Design review: a nanobody against the NfuA 4Fe-4S-binding domain

Target, from the Synergistales Fe-S cluster biogenesis protein NfuA: MNVMDSVNQLVESRIRPALQSHGGDIAVVSFDEDTGVLSASLQGACGTCPFAQETLRMQVEAVLKEQIPQVLSVVRV

Starting nanobody: DVQLVESGGGLVQAGGSLRVSCAASGRISSNYSMGWFRQAPGKEREFVAAILWGIGITYYADSVKGRFTISRDSAKNTVYLQMNSLKPEDTAVYYCAARDLRLGGRYYAEGAYAYWGQGTQVTVSS

Folding the sequences together gives this model.
């Protein structure tokens, strides 16, 4: 199973439901295998609040890095 | 700074239930992960459960999965550990701890947690 399959599975099973319970959402955009950087868009009711989006990014990043060793960081796009 | 105070410990019979609480004084934000650790006499302190404060995703040690539930109440600045189906092996001092996600580390590693409570004793009798 490639990295993007693992990311999508974790996003759908744990991350998206958690965000949706707070009125948010996530769209996975791309993964750069050379840098380990995952690009994702954080969407929803808190999408206009930069601090809320960055704290959510850190939480999402922590979940992904713990489960998927190839993911080294997550950036918002 | 964050100060953590545990409460709710006590004596309970095997098979029983108990809820311990951790009240935080000071600011807890979405940059934190909260955790419970426990230490039985003569043993190393071990991870029990953790929760990401912001999005609420939880983690559990294998020994407590299905029996323990971690939760938080943001309005009360409080973390809970609901312990069901208690066993004598669960007897320990239970510690609440806080980890700043910006500093890295792993949710199960006690060294990743900068703030600690004084602990609350849970004793499970047969």
């Amino acid at each position: 199973m490639n990295v993007m399959d693992s990311v999508n599975q974790l996003v759908e099973s744990r991350i998206r439901p958690a965000l949706q319970s707070h009125g948010g959402d996530i769209a996975v955009v791309s993964f750069d295998e050379d840098t380990g950087v995952l690009s994702a868009s954080l969407q929803g009711a808190c999408g206009t609040c930069p601090f809320a989006q960055e704290t959510l990014r850190m939480q999402v990043e922590a979940v992904l890095k713990e489960q998927i060793p190839q993911v080294l960081s997550v950036v918002r796009v | 700074d964050v100060q953590l105070v545990e409460s709710g410990g006590g004596l309970v019979q095997a098979g029983g239930s108990l809820r311990v609480s951790c009240a935080a004084s000071g600011r807890i934000s979405s940059n934190y992960s909260m955790g419970w650790f426990r230490q039985a006499p003569g043993k190393e302190r071990e991870f029990v459960a953790a929760i990401l404060w912001g999005i609420g995703i939880t983690y559990y040690a294998d020994s407590v999965k299905g029996r323990f539930t971690i939760s938080r109440d943001s309005a009360k600045n409080t973390v809970y550990l609901q312990m069901n189906s208690l066993k004598p092996e669960d007897t320990a001092v239970y510690y609440c701890a806080a980890r700043d996600l910006r500093l890295g580390g792993r949710y199960y590693a006690e060294g990743a947690y900068a703030y600690w409570g004084q602990g609350t004793q849970v004793t499970v009798s047969s």

The site is helical. CDR1 sits by target T55 and Q59, CDR2 spans target R14, I15, A18, Q59 and V63, and CDR3 meets target M58, Q59 and E66. Numbering runs sequentially along each chain, with no antibody scheme, and substitutions always belong to the binder. Every structure and binding outcome here is computed, not measured. Each round modifies the incumbent, the best design so far.

Round 1. I55L and Y59W alter CDR2, where I55 rests against target Q59 and Y59 grazes target R14, V63 and Q67. The predicted effect on binding is favorable, and both are kept. L55 retains the Q59 contacts and reaches target A18 and L19, while W59 packs against target V63. Better nonpolar coverage probably outweighs the loosening of binder S30, though the credit is shared.

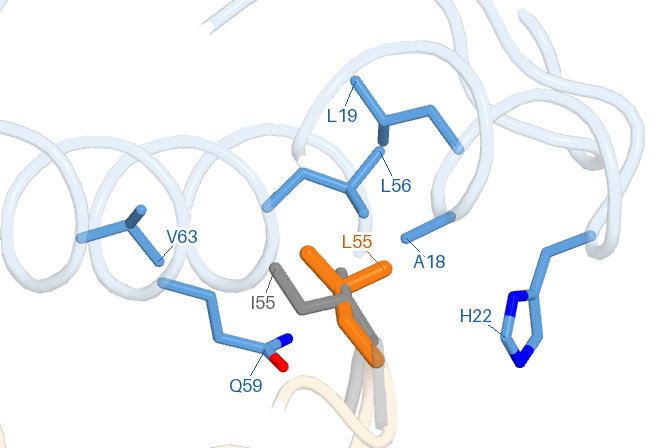
I55L beside target A18, L19 and Q59, with the old side chain gray, the new one orange and target residues blue. Only one of the repeated predictions is pictured each time, with dashes for its possible hydrogen bonds; only those that persist from model to model count as bonds in the text.

Round 2. R106K and Y107H replace CDR3 residues that lie against target E66, with R106 also hydrogen-bonding to the target's K65 backbone. Predicted binding after the pair is stronger, and both carry forward. K106 bonds to the E66 backbone instead, and H107 adds a hydrogen bond to E66, plausibly fitting this acidic residue better.

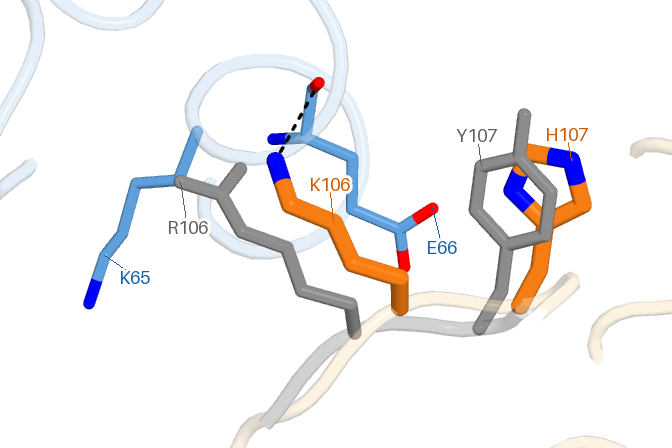
R106K and Y107H with target K65 and E66.

Round 3. S30N, L55A and K106Y change a serine brushing target T55 and Q59, the leucine on target A18, L19 and Q59, and the lysine at target E66. At a first look, the trio seems to hurt predicted binding badly. No reliable pose emerges. Alanine's short reach and the lost lysine are both suspects.

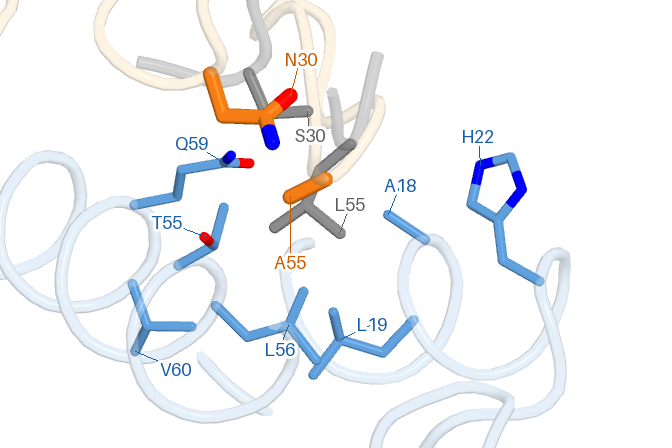
L55A and S30N near target A18, L19, T55 and Q59.

Round 4. L55F and W59F put phenylalanine in place of the leucine on target A18 and L19 and the tryptophan on target V63. Binding-wise, the variant is predicted to be severely impaired. F55 touches more, adding target L56 and V60, but F59 only skims V63, and binder G54 loses its backbone hydrogen bond to target H22. The ring at 55 may crowd the loop, or the tryptophan may be missed.

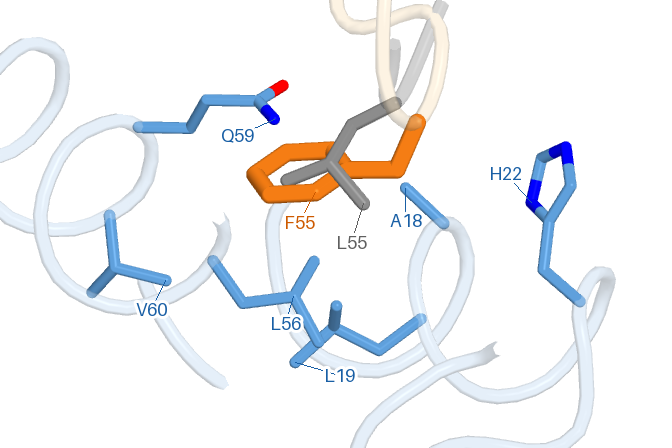
L55F among target A18, L19, L56 and V60.

Round 5. L52Q and L55Q replace two leucines, the first lightly touching target Q59 and V63, the second covering target A18 and L19. With them, the modelled association seems to deteriorate sharply. The binder has no dependable placement, perhaps because amides would shed water without finding partners on this nonpolar patch.

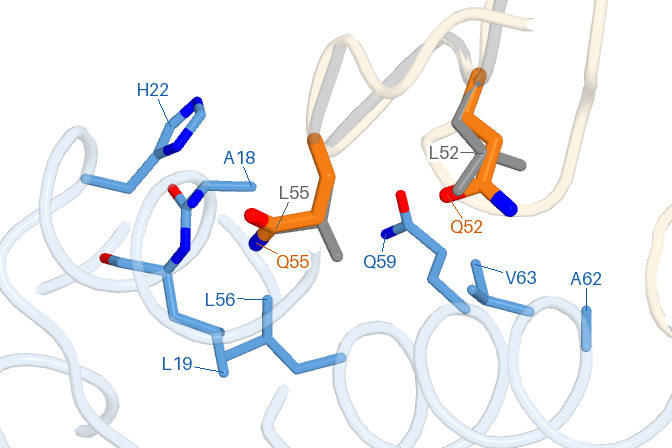
L55Q and L52Q overlaid on the incumbent's pose, near target L19, Q59 and V63.

Round 6. L52H and L55H change the same leucines, on either side of their shared contact with target Q59. The predicted effect on binding is strongly unfavorable. The pose is again uncertain, and polar rings are probably poor stand-ins for flexible hydrocarbon.

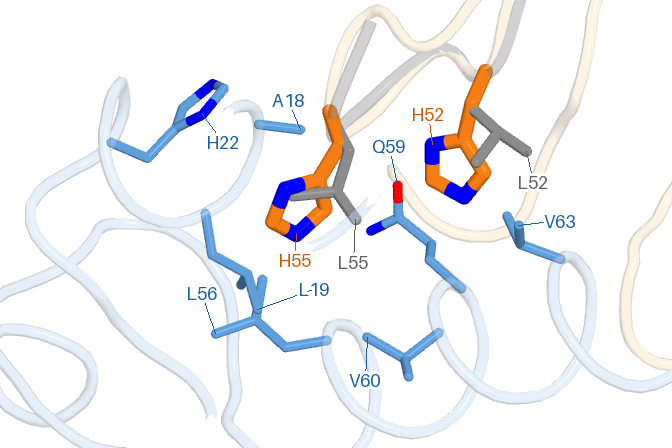
L55H and L52H overlaid on the incumbent's pose, near target L19, Q59 and V63.

Round 7. S30G, N31Y and L55G affect a light touch on target T55 and Q59, packing on target M58, and the leucine on target A18 and L19. Computed binding afterward is much weaker, with no trustworthy pose. Glycine offers no side chain for packing, and two new glycines may slacken the loops; tyrosine's share is unknown.

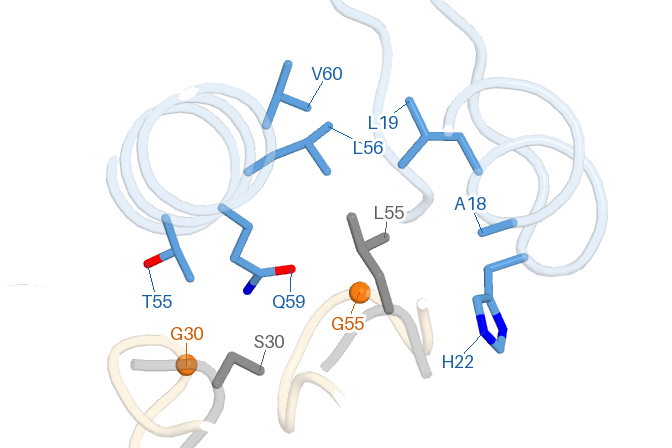
L55G and S30G near target A18, L19, T55 and Q59.

Round 8. L55E and L101V replace the leucine on target A18 and L19 and a CDR3 leucine on target M58 and Q59. On a quick reading, they seem to damage predicted binding heavily. No convincing complex forms. Burying a charge against nonpolar residues is a likely cost, though this pair cannot separate the two changes.

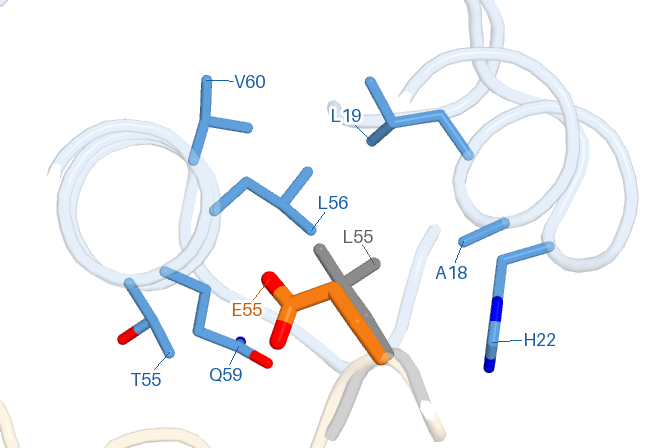
L55E overlaid on the incumbent's pose, near target A18, L19 and Q59.

Round 9. R99H replaces the arginine that forms a salt bridge with target E66. In binding terms, the variant is predicted to be impaired. H99 makes no lasting target contact. Shorter and mostly neutral, histidine apparently cannot supply the charge pairing.

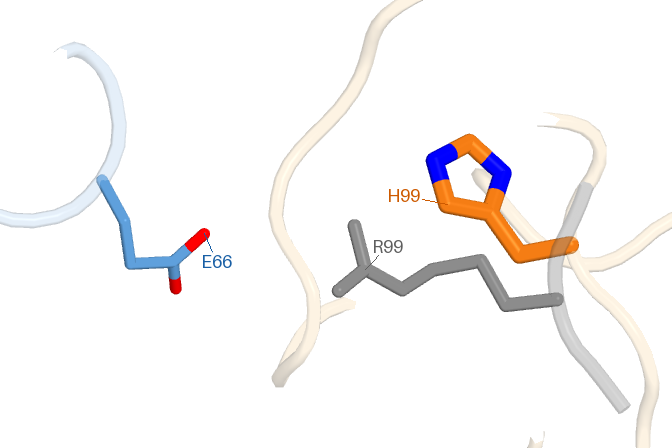
R99H with target E66.

Round 10. S29D, S30P and T58V change a serine with no stable contact, another grazing target T55 and Q59, and a threonine whose backbone bonds to target R14. With these, the modelled association seems to improve, and all three join the incumbent. P30 packs against target T55, D29 stays clear, and V58 keeps the backbone bond. Binder L101 shifts from target Q59 to A62. Proline may stiffen CDR1 usefully, but its contribution is not isolated.

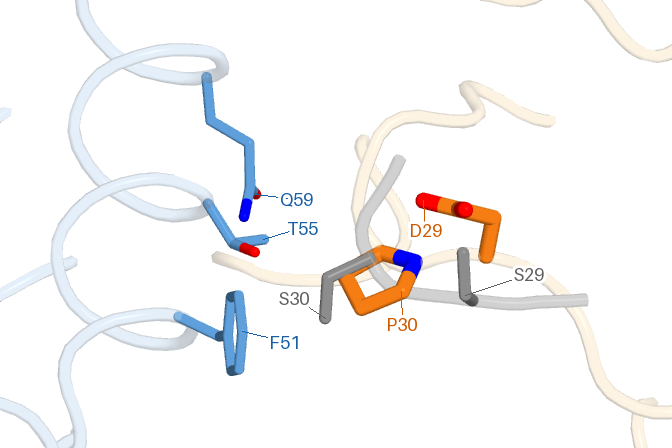
S30P and S29D near target F51, T55 and Q59.

Round 11. P30I and R102L replace the residues lying on target T55 and M58, respectively. The predicted effect on binding is highly unfavorable. Both contacts persist, while binder L52 leaves target Q59. That hardly explains so large a drop; proline's rigidity or arginine's charge may matter.

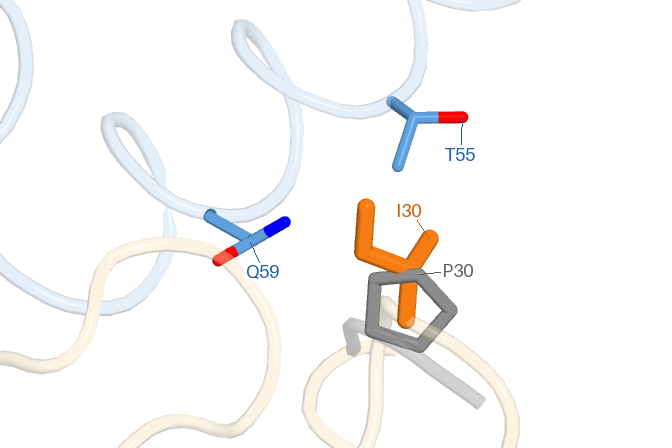
P30I with target T55 and Q59.

Round 12. P30N and R99G replace the proline on target T55 and the arginine paired with target E66. Expected binding after the pair is weaker. N30 still meets T55, but the salt bridge disappears, as does the bond from binder G54 to target H22. Losing the bridge is a plausible cause, as in round 9.

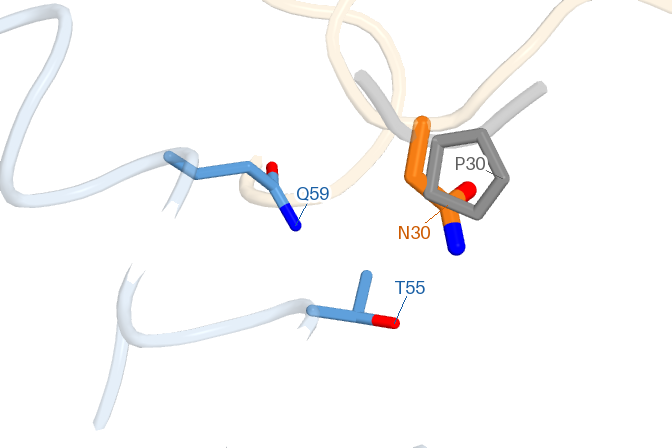
P30N with target T55 and Q59.

Round 13. L52I, G54L and L101F alter residues contacting target Q59, H22 and A62, respectively. At a glance, the set seems to hurt predicted binding. L54 and F101 gain packing on Q59, but I52 recedes and binder L55 loses its backbone bond there. Extra bulk around Q59 may disturb the fit.

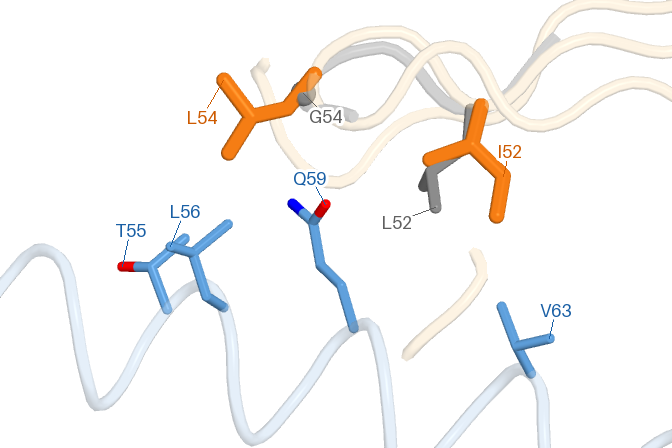
G54L and L52I near target T55, L56, Q59 and V63.

Round 14. L55I and G105Q change the leucine now contacting target A18, L19, L56 and Q59, and a glycine just brushing target E66. Binding-wise, the variant is predicted to be greatly impaired. I55 keeps only Q59, binder G54 trades target H22 for Q59, and Q105 gains nothing. The lost nonpolar packing probably contributes.

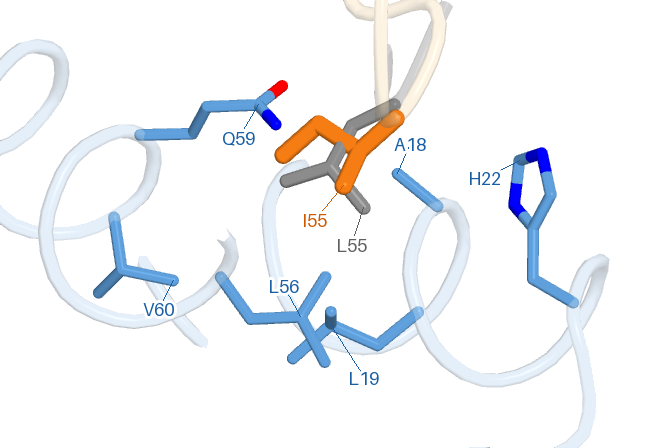
L55I among target A18, L19, H22 and Q59.

Round 15. L55I alone replaces that leucine on target A18, L19, L56 and Q59. With it, the modelled association seems to deteriorate. The contacts shift as in round 14, suggesting that isoleucine, branched nearer the backbone, cannot fill leucine's space. The milder decline implies that G105Q carries its own cost.

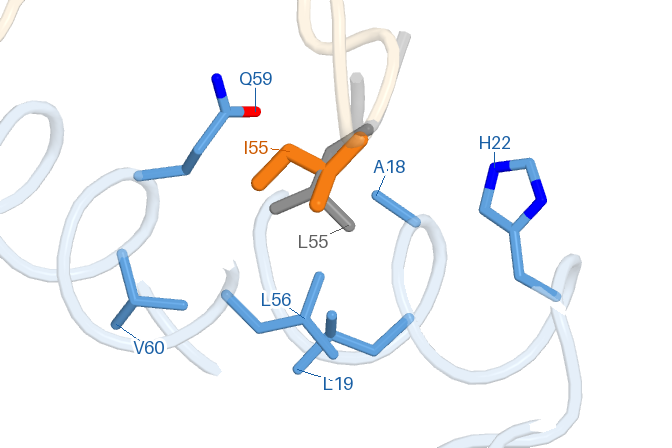
L55I near target A18, L19, L56 and Q59.

Round 16. N31R and L55T replace the asparagine on target M58 and the leucine on target A18, L19 and L56. The computed effect on binding is unfavorable. R31 adds target T55, and the new threonine gains a hydrogen bond to target Q59 but leaves the nonpolar patch. Binder G54 and K106 also lose hydrogen bonds. The new contacts apparently do not compensate.

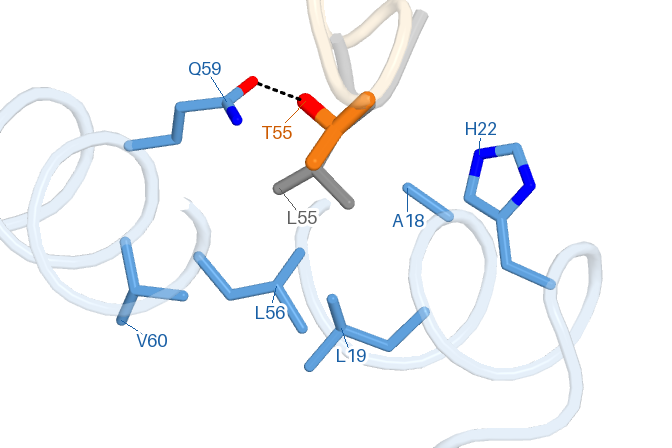
L55T near target A18, L19 and Q59.

Round 17. L101V shortens the side chain resting on target A62. Predicted binding after the substitution is stronger, and it is retained. V101 still meets A62, and binder I57 regains target R14. These contacts explain little, though valine may sit more easily. The result points toward L55E as the liability in round 8, albeit in a different background.

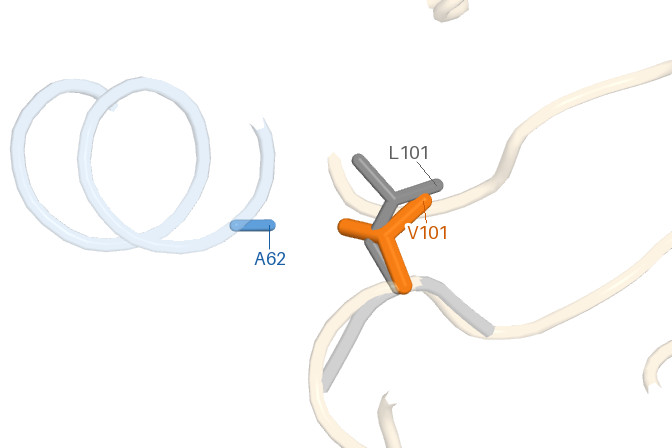
L101V with target A62.

Round 18. P30S, W59Y and K106R restore starting residues at the contacts with target T55, V63 and E66. On first inspection, they seem to hurt predicted binding considerably. S30 swaps T55 packing for a backbone bond to target Q59, Y59 only grazes V63, and R106 lacks lysine's bond to the E66 backbone. These losses may add up.

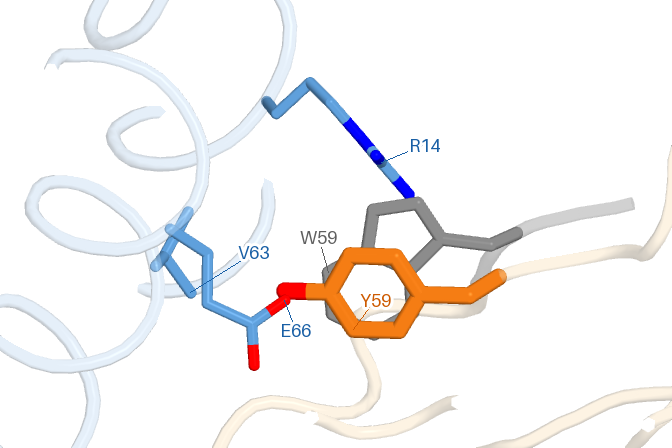
W59Y with target R14, V63 and E66.

Round 19. G54S and Y108K change the glycine bonded to target H22 and a tyrosine skimming target E66. For binding, the variant is predicted to be badly impaired. S54 keeps H22 and adds a backbone bond to target Q59, K108 finds no stable partner, and binder P30 leaves target T55. The cause is unclear, though either substitution could reshape its loop.

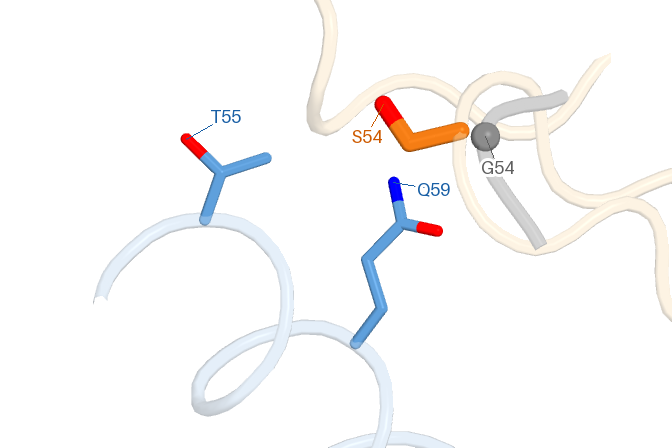
G54S with target T55 and Q59.

The best design is the round 17 incumbent, with a confidently modelled interface and far better predicted binding than the start. It carries S29D, S30P, I55L, T58V, Y59W, L101V, R106K and Y107H.

Final sequence: DVQLVESGGGLVQAGGSLRVSCAASGRIDPNYSMGWFRQAPGKEREFVAAILWGLGIVWYADSVKGRFTISRDSAKNTVYLQMNSLKPEDTAVYYCAARDVRLGGKHYAEGAYAYWGQGTQVTVSS

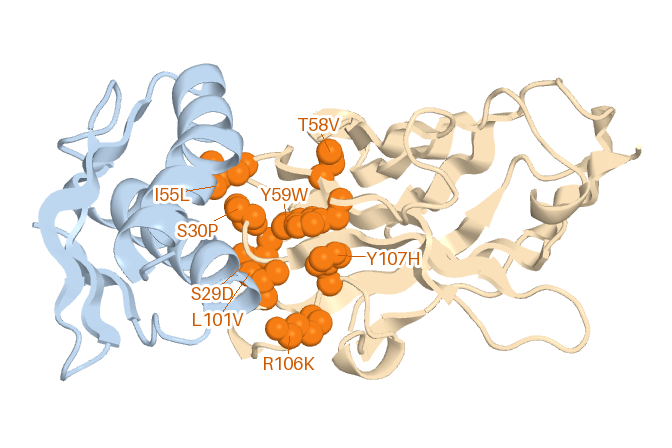
The final complex, with the target pale blue, the binder pale orange and side chains that differ from the start as orange spheres.

The predictions favor leucine at binder position 55, filling the space among target A18, L19, L56 and Q59. Around it, binder L52 meets target Q59, I57 covers target R14, I15 and A18, and the backbones of G54 and V58 bond to target H22 and R14. Target E66 suits a positive, hydrogen-bonding group: binder R99 for the salt bridge, with K106 and H107 alongside. Compact valine at 101 is favored against target A62. Binder P30 on target T55, W59 on target V63 and R102 on target M58 are worth keeping, though none is tested alone.

The predictions argue against removing R99 or moving away from L55: variants with smaller, polar, charged, aromatic or beta-branched residues at 55 all fall behind, mostly with other substitutions present. Side chains at binder glycines 54 and 105 also warrant caution. Extra contacts with target Q59 are a poor guide, since several variants gain them and are still predicted to bind more weakly.